Minibinder design against a CUB domain-containing protein from Clupeocephala

Target sequence: EWIFFYFVPSLSTIYFVLMYGHVQSPLYPKPYPADLQKQWNLEVPHGYRINLTFTYLDIEHSANCTSDSLMVLYDRKVLGKFCGQRLTDAHHPGLKSILSPGNRLQLVFVTDSSNPDLQPHHGFSAFYQAIGMI

Starting binder sequence: NDLSEEEKKELRLTAMRMARIAIEIYNAIENAYYERKAELEGKDEEELAKLEAAFEKVTEAHEAFQETLKDLYYYGQQ

Co-folded model of the target and the binder:
């Protein structure tokens, strides 16, 4: 709908060509900041795919994650959009992994200025690794 | 001078090690940035603007360094 996600200024972190790594929301494990747009561009070596698993996620819940959200994308296609705290929340990724179709994966974390429940939300922690080849 | 397969492997491992270290440094700076930003918002907009400008340069340097390490990795894969 909006192309804004692909033009997030100055807040991208490039996770160059690692066989594995951790990605965490800013300040993790402390509560994440309001009014944030941050992007991670993950890349593993050619010939591998990326398996992404969340070890923790607590992002303020909203209908269809329209307020705060973590998006996972491959080649501009959304593989998942997540928010919530409990494994039973509709948009919580739980213990499921996301397997990229190729050697790249993008994460986009967006938060707004609102905090209607006045509760701290601690963001997310994820682990990714190269798989599929050799 | 062409590199041996072992030298190419060492180059790739070094590039990966350096990239991991750089990411750890950047994340630490970013966390400090967000904590300082929270102290300044709504209280000292001039100092906040200086902080924003400084952190933007840190991000640019990090991205440039990561791209260099990526180039080095793929050179070692040839």
């Amino acid at each position: 709908e909006w192309i804004f996600f692909y033009f997030v200024p100055s807040l991208s972190t490039i996770y160059f060509v690692l066989m594995y790594g951790h990605v965490q929301s800013p300040l993790y494990p402390k509560p994440y900041p309001a009014d944030l747009q941050k992007q991670w561009n993950l890349e593993v070596p050619h010939g591998y795919r990326i398996n992404l698993t969340f070890t923790y996620l607590d992002i303020e819940h909203s209908a269809n994650c329209t307020s705060d959200s973590l998006m996972v994308l491959y080649d501009r296609k959304v593989l998942g959009k997540f928010c919530g705290q409990r494994l039973t929340d509709a948009h919580h990724p739980g213990l499921k992994s996301i397997l990229s179709p190729g050697n790249r994966l993008q994460l986009v974390f967006v938060t707004d200025s609102s905090n209607p429940d006045l509760q701290p939300h601690h963001g997310f922690s994820a682990f990714y690794q190269a798989i599929g080849m050799i | 001078n062409d590199l041996s397969e072992e030298e190419k492997k060492e180059l790739r491992l070094t590039a990966m090690r350096m990239a991991r270290i750089a990411i750890e440094i950047y994340n630490a700076i970013e966390n400090a940035y967000y904590e300082r930003k929270a102290e300044l918002e709504g209280k000292d907009e001039e100092e906040l603007a200086k902080l924003e400008a400084a952190f933007e340069k840190v991000t640019e340097a990090h991205e440039a360094f990561q791209e260099t390490l990526k180039d080095l990795y793929y050179y070692g894969q040839q």

All structures and outcomes here are computed predictions, and none has been tested experimentally.

1. Q66L and K70R, both in the binder's second helix, raise predicted affinity, and the variant becomes the incumbent. Q66 lay against target I14 and F16, while L66 concentrates on F16, a natural partner for leucine. R70 keeps the lysine's salt bridge to target E43 but packs on Y15 instead of F16 and V17. The pose shifts, moving binder I23 from target Y15 to F16 and breaking the hydrogen bond from binder N27 to Y15. Better nonpolar cover of F16 may help, but the mutations cannot be credited separately.

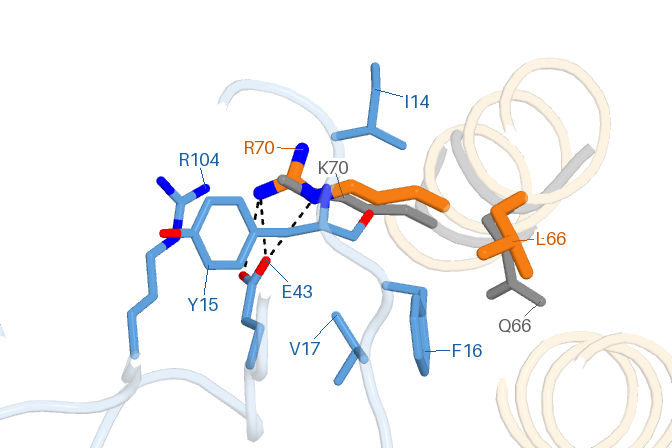
Q66L and K70R near target I14, Y15, F16, V17, E43 and R104, with old side chains in gray, new ones in orange and target residues in blue. In every panel, a dashed line is a polar contact in that particular model; some don't hold up in repeat predictions, and the text doesn't count them.

2. With M16I and R20E in the first helix, predicted affinity falls sharply. M16 packed on target V17 and L18, and R20 on target L18 and Y20. Their shorter replacements only graze this strand, and the pose shifts so that binder I23 and L66 leave F16. One or both positions probably need the reach of a long side chain.

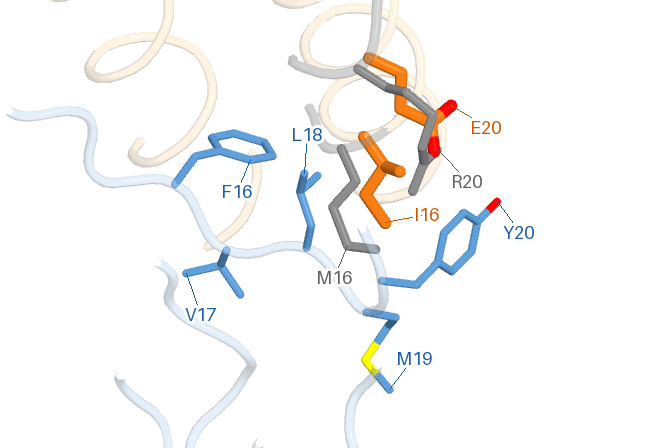
M16I and R20E beside target F16, V17, L18, M19 and Y20.

3. E35V in the first helix and Y73W in the second are predicted to weaken binding greatly. E35 packed on target L27 and formed a salt bridge with target K30; valine carries no charge and hardly reaches L27. W73 keeps the tyrosine's contact with target V17 and adds P45, though binder Y74 loses V17. The missing salt bridge is a plausible cause, but the bulkier ring could also contribute.

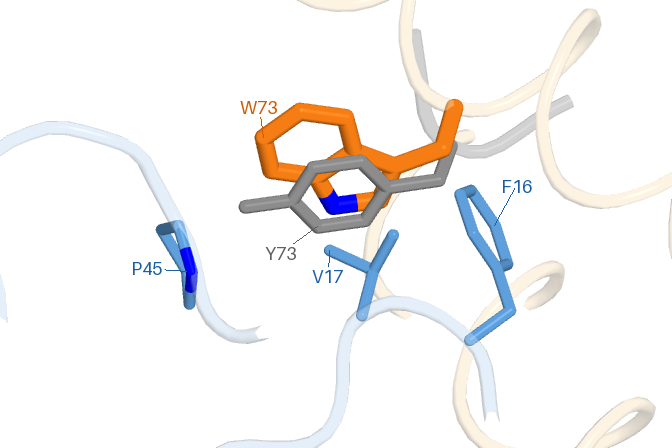
Y73W with target F16, V17 and P45.

4. Predicted affinity decreases with E67N and R70K. E67 rested on target I14, whereas the shorter asparagine finds no lasting partner. K70 still pairs with target E43 but trades Y15 for F16, while binder L66 loses F16 and binder M16 loses V17. Keeping the charge pair is not enough here, perhaps because the surrounding packing loosens.

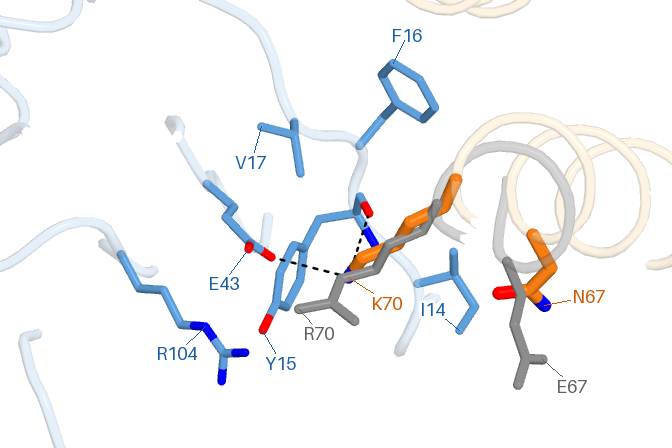
E67N and R70K near target I14, Y15, F16, V17, E43 and R104.

5. Pairing E56A with R70K also lowers predicted affinity. Position 56, in the second helix, has no stable target contact with either side chain. K70 keeps the salt bridge to target E43, hydrogen-bonds to Y15 and packs on Y15, F16 and V17, so its own contacts do not explain the drop. Elsewhere, binder A19 and L69 gain F16 while I23, E30 and E67 lose packing. Two unfavorable variants sharing R70K suggest that arginine suits this site better.

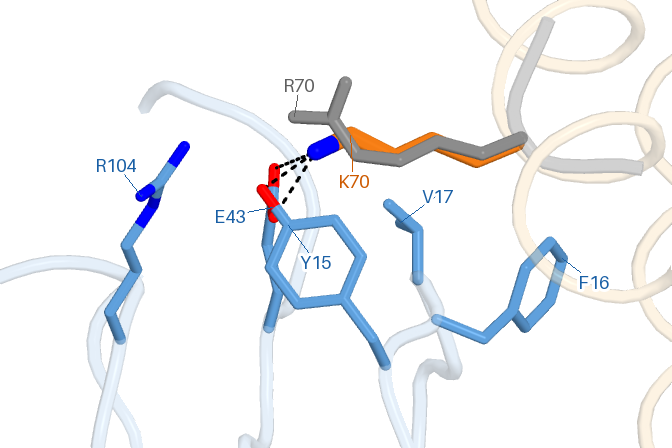
R70K among target Y15, F16, V17, E43 and R104.

6. D2N and T68I leave predicted affinity essentially unchanged, and the incumbent stays. Position 2 is in the binder's N-terminal loop and position 68 in its second helix. Neither engages the target before or after, which probably explains the lack of effect.

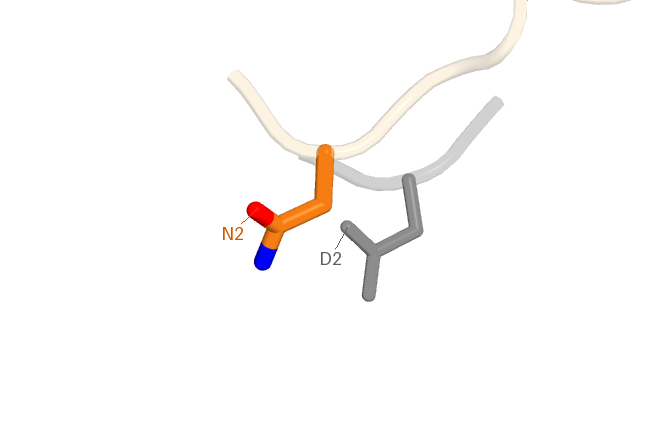
D2N, with no target residue close enough to be drawn.

7. A19T, in the first helix, is predicted to strengthen binding and is carried into the incumbent. Alanine only brushed target L18, while threonine packs on both F16 and L18. Its branched side chain appears to fill space beside these nonpolar residues that alanine leaves open. Binder Y74 also gains contact with target E43.

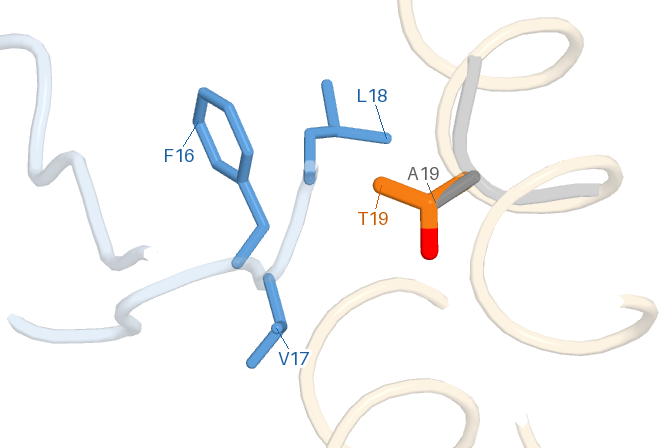
A19T beside target F16, V17 and L18.

8. Y34K causes a steep fall in predicted affinity. Y34, in the first helix, packed on a nonpolar patch made of target P26, L27, P33 and L36. The variant cannot be placed on the target with confidence, so the lysine's contacts are unknown. A flexible, charged side chain is likely a poor cover for this patch.

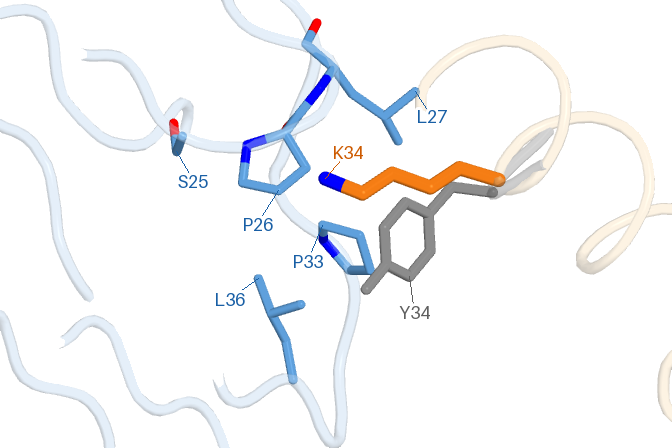
Y34K, laid onto the earlier design's pose, with target S25, P26, L27, P33 and L36.

9. T19S with E67K gives about the same predicted affinity, and neither is retained. Serine lacks threonine's methyl group, loses target F16 and only skims L18. K67 packs on target I14 as the glutamate did, despite the reversed charge. Both mutations may be neutral, or a loss at 19 may be offset at 67.

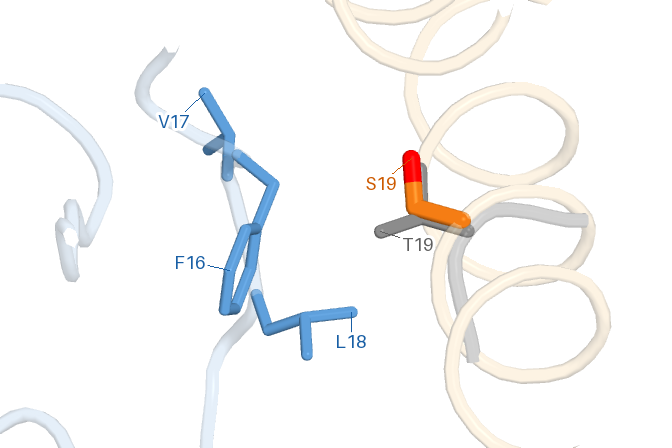
T19S next to target F16, V17 and L18.

10. Predicted affinity holds steady with Y74M, so the incumbent keeps its tyrosine. Y74, late in the second helix, packed on target V17 and E43 and hydrogen-bonded to E43. Methionine cannot donate that bond and meets both residues only lightly, which suggests these contacts contribute little.

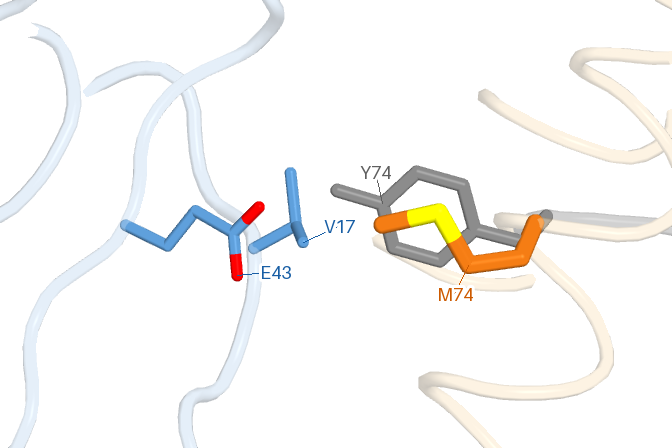
Y74M with target V17 and E43.

11. M16E and I23T together are predicted to weaken binding. M16 lay across target V17, L18 and M19; glutamate keeps L18 and hydrogen-bonds to the M19 backbone, but gives up the other packing. The smaller T23 scarcely reaches target F16, on which isoleucine packed. Binder E63 gains contacts with target T13, but polar replacements seem to serve this hydrophobic strand poorly.

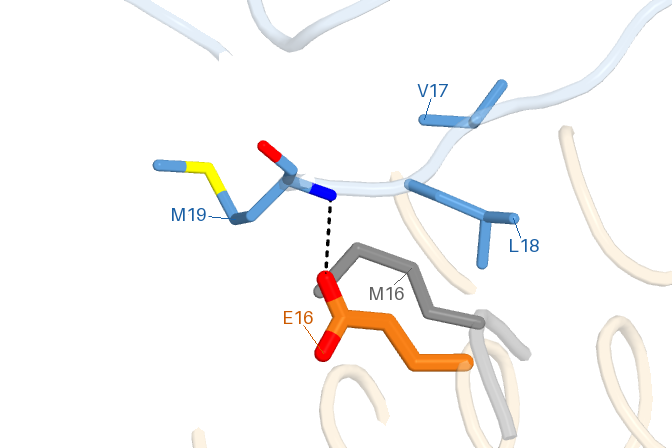
M16E against target V17, L18 and M19.

12. Predicted affinity falls with T19S and R70S. S19 makes only glancing contact with target F16 and L18, where threonine packed. S70 loses the salt bridge to target E43 and most of the contact with Y15, and binder M16 leaves target M19. Removing the charge near target R104 evidently does not compensate. Since variant 9 tolerated T19S, R70S is the likelier cause, though E67K may have masked a cost there.

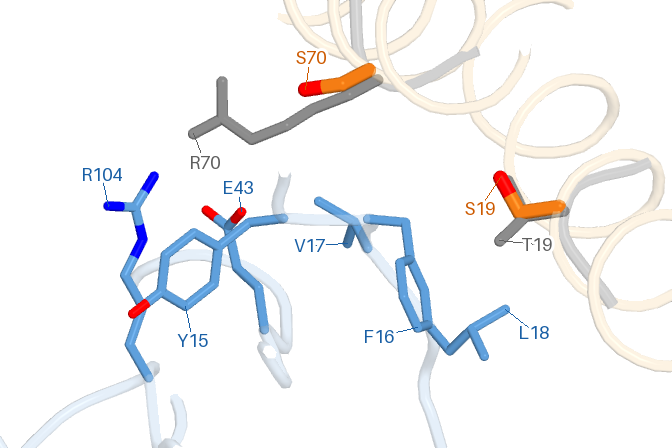
T19S and R70S near target Y15, F16, V17, L18, E43 and R104.

13. With E67K and Q77E, predicted affinity rises, and both join the incumbent. K67 packs on target I14 just as E67 did, presumably through its aliphatic stem. Position 77, at the end of the second helix, has no persistent target contact in either form. The contacts do not explain the gain, and neither mutation is tested alone.

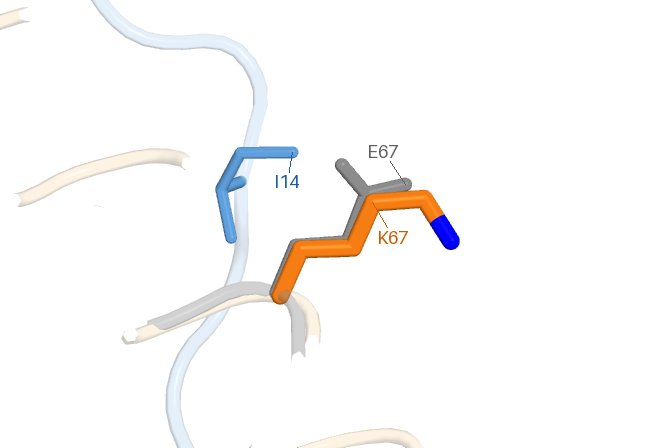
E67K beside target I14.

14. E30Q in the first helix and E63K in the second sharply decrease predicted affinity. E30 packed on target P26 and K38 and formed a salt bridge with K38, while E63 packed on and hydrogen-bonded to target S12. No reliable pose emerges for the variant. Glutamine cannot keep the charge pair and lysine cannot accept a hydrogen bond through its side chain, so either could be responsible.

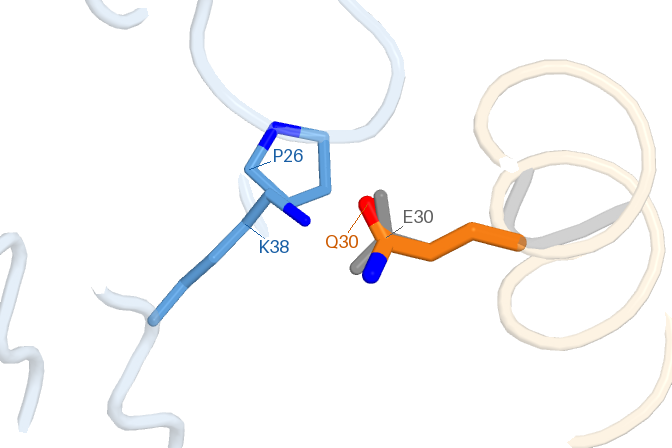
E30Q, laid onto the earlier design's pose, with target P26 and K38.

15. T59A and E63S make no appreciable difference to predicted affinity and are not adopted. T59, in the second helix, had no regular partner, and alanine just grazes target S10. S63 loses the hydrogen bond to target S12 and only brushes S12 and I14. That bond therefore looks dispensable, which suggests that variant 14 suffers from losing the E30 charge, adding a lysine at 63, or both.

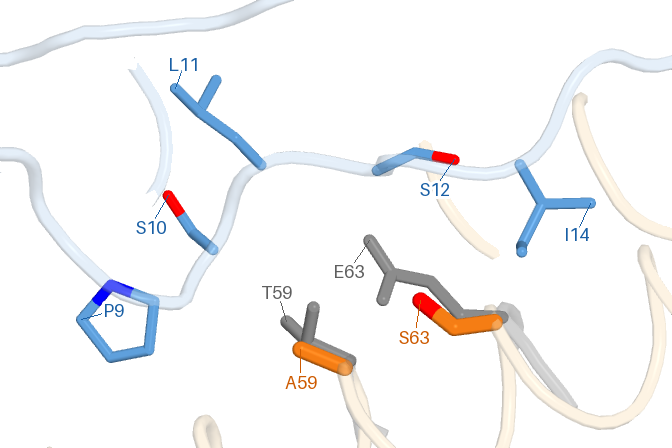
T59A and E63S near target P9, S10, L11, S12 and I14.

16. Y34I leaves predicted affinity level, and the incumbent is unchanged. Isoleucine still packs on target P26, L27 and P33, though it misses L36, and binder E30 loses P26. Compared with the lysine of variant 8, this suggests the patch needs a hydrophobic partner but not necessarily an aromatic one.

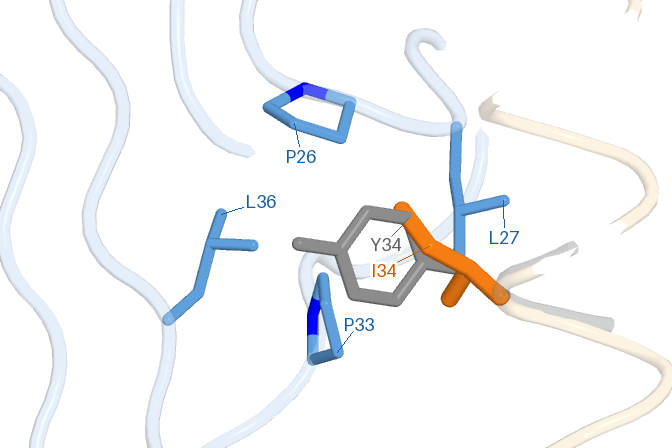
Y34I against target P26, L27, P33 and L36.

17. Predicted affinity decreases with D2S and T19A. Position 2 remains away from the target, while A19 keeps only faint contact with target F16 and L18. Reversing the mutation of variant 7 is the probable cause, supporting the idea that threonine fills useful space there.

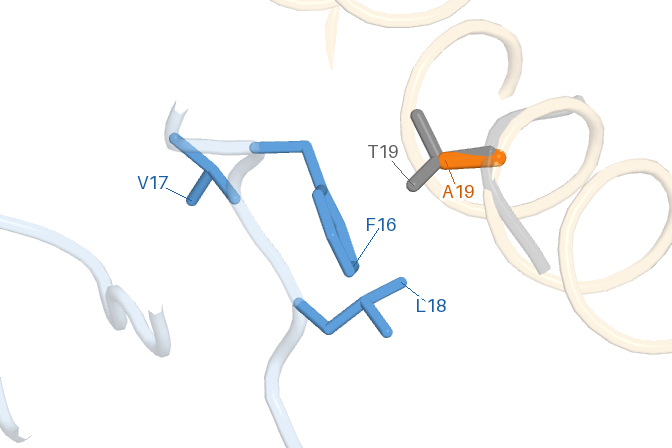
T19A beside target F16, V17 and L18.

18. M16W is predicted to weaken binding severely. Tryptophan still packs on target L18 and M19, but replaces methionine's packing on V17 with a hydrogen bond to that residue's backbone. So modest a change in contacts does not fully explain the drop. The rigid ring may fit the strand less well than methionine, whose combination of length, flexibility and hydrophobicity is also missing from isoleucine and glutamate.

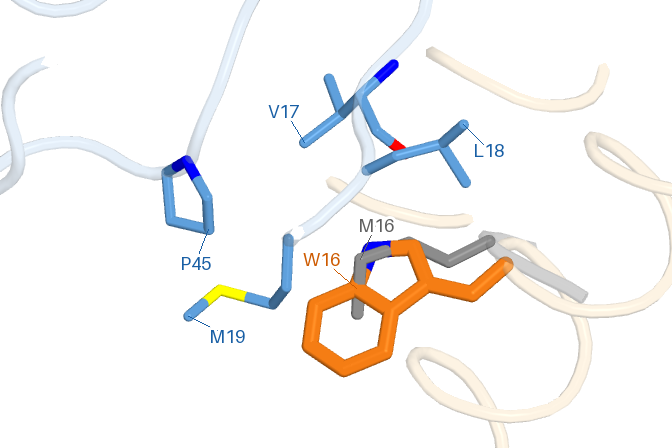
M16W with target V17, L18, M19 and P45.

The best design overall is variant 13, which carries A19T, Q66L, E67K, K70R and Q77E. Its interface is modelled with confidence, and its predicted affinity is far higher than that of the starting binder.

Final binder sequence: NDLSEEEKKELRLTAMRMTRIAIEIYNAIENAYYERKAELEGKDEEELAKLEAAFEKVTEAHEAFLKTLRDLYYYGEQ

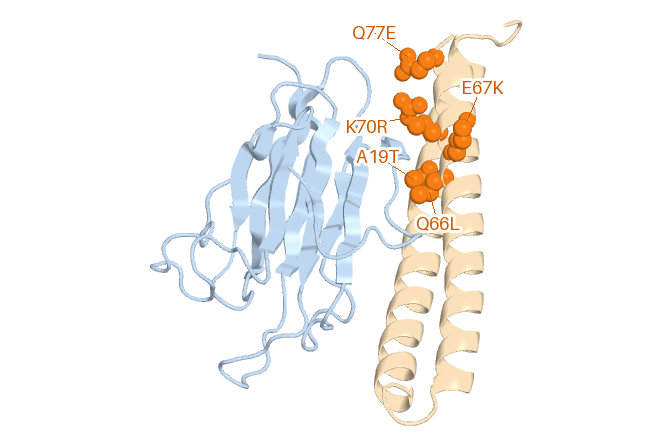
The final complex, with the target in pale blue, the binder in pale orange and side chains that differ from the start as orange spheres.

The predictions favor a binder that packs closely along the target strand from F16 to Y20. Methionine suits binder position 16 and threonine position 19, with I23 and L66 also on target F16 and R20 reaching target Y20. On the target's P26, L27, P33 and L36 patch, they favor a hydrophobic residue at binder position 34, either tyrosine or isoleucine.

Around this packing, the preferred designs keep salt bridges from binder R70 to target E43, binder E30 to target K38 and binder E35 to target K30, although these positions were only ever changed alongside others. K67 and E77 are favored as a pair for reasons the contacts leave open. Binder Y74 and the hydrogen bond from E63 appear replaceable.

The predictions argue most directly against tryptophan at binder position 16, lysine at 34 and alanine at 19. On the weaker evidence of paired mutations, they also discourage shortening R20 or I23, replacing R70 with lysine or serine, placing tryptophan at 73 or lysine at 63, and removing the acids that face the target's lysines.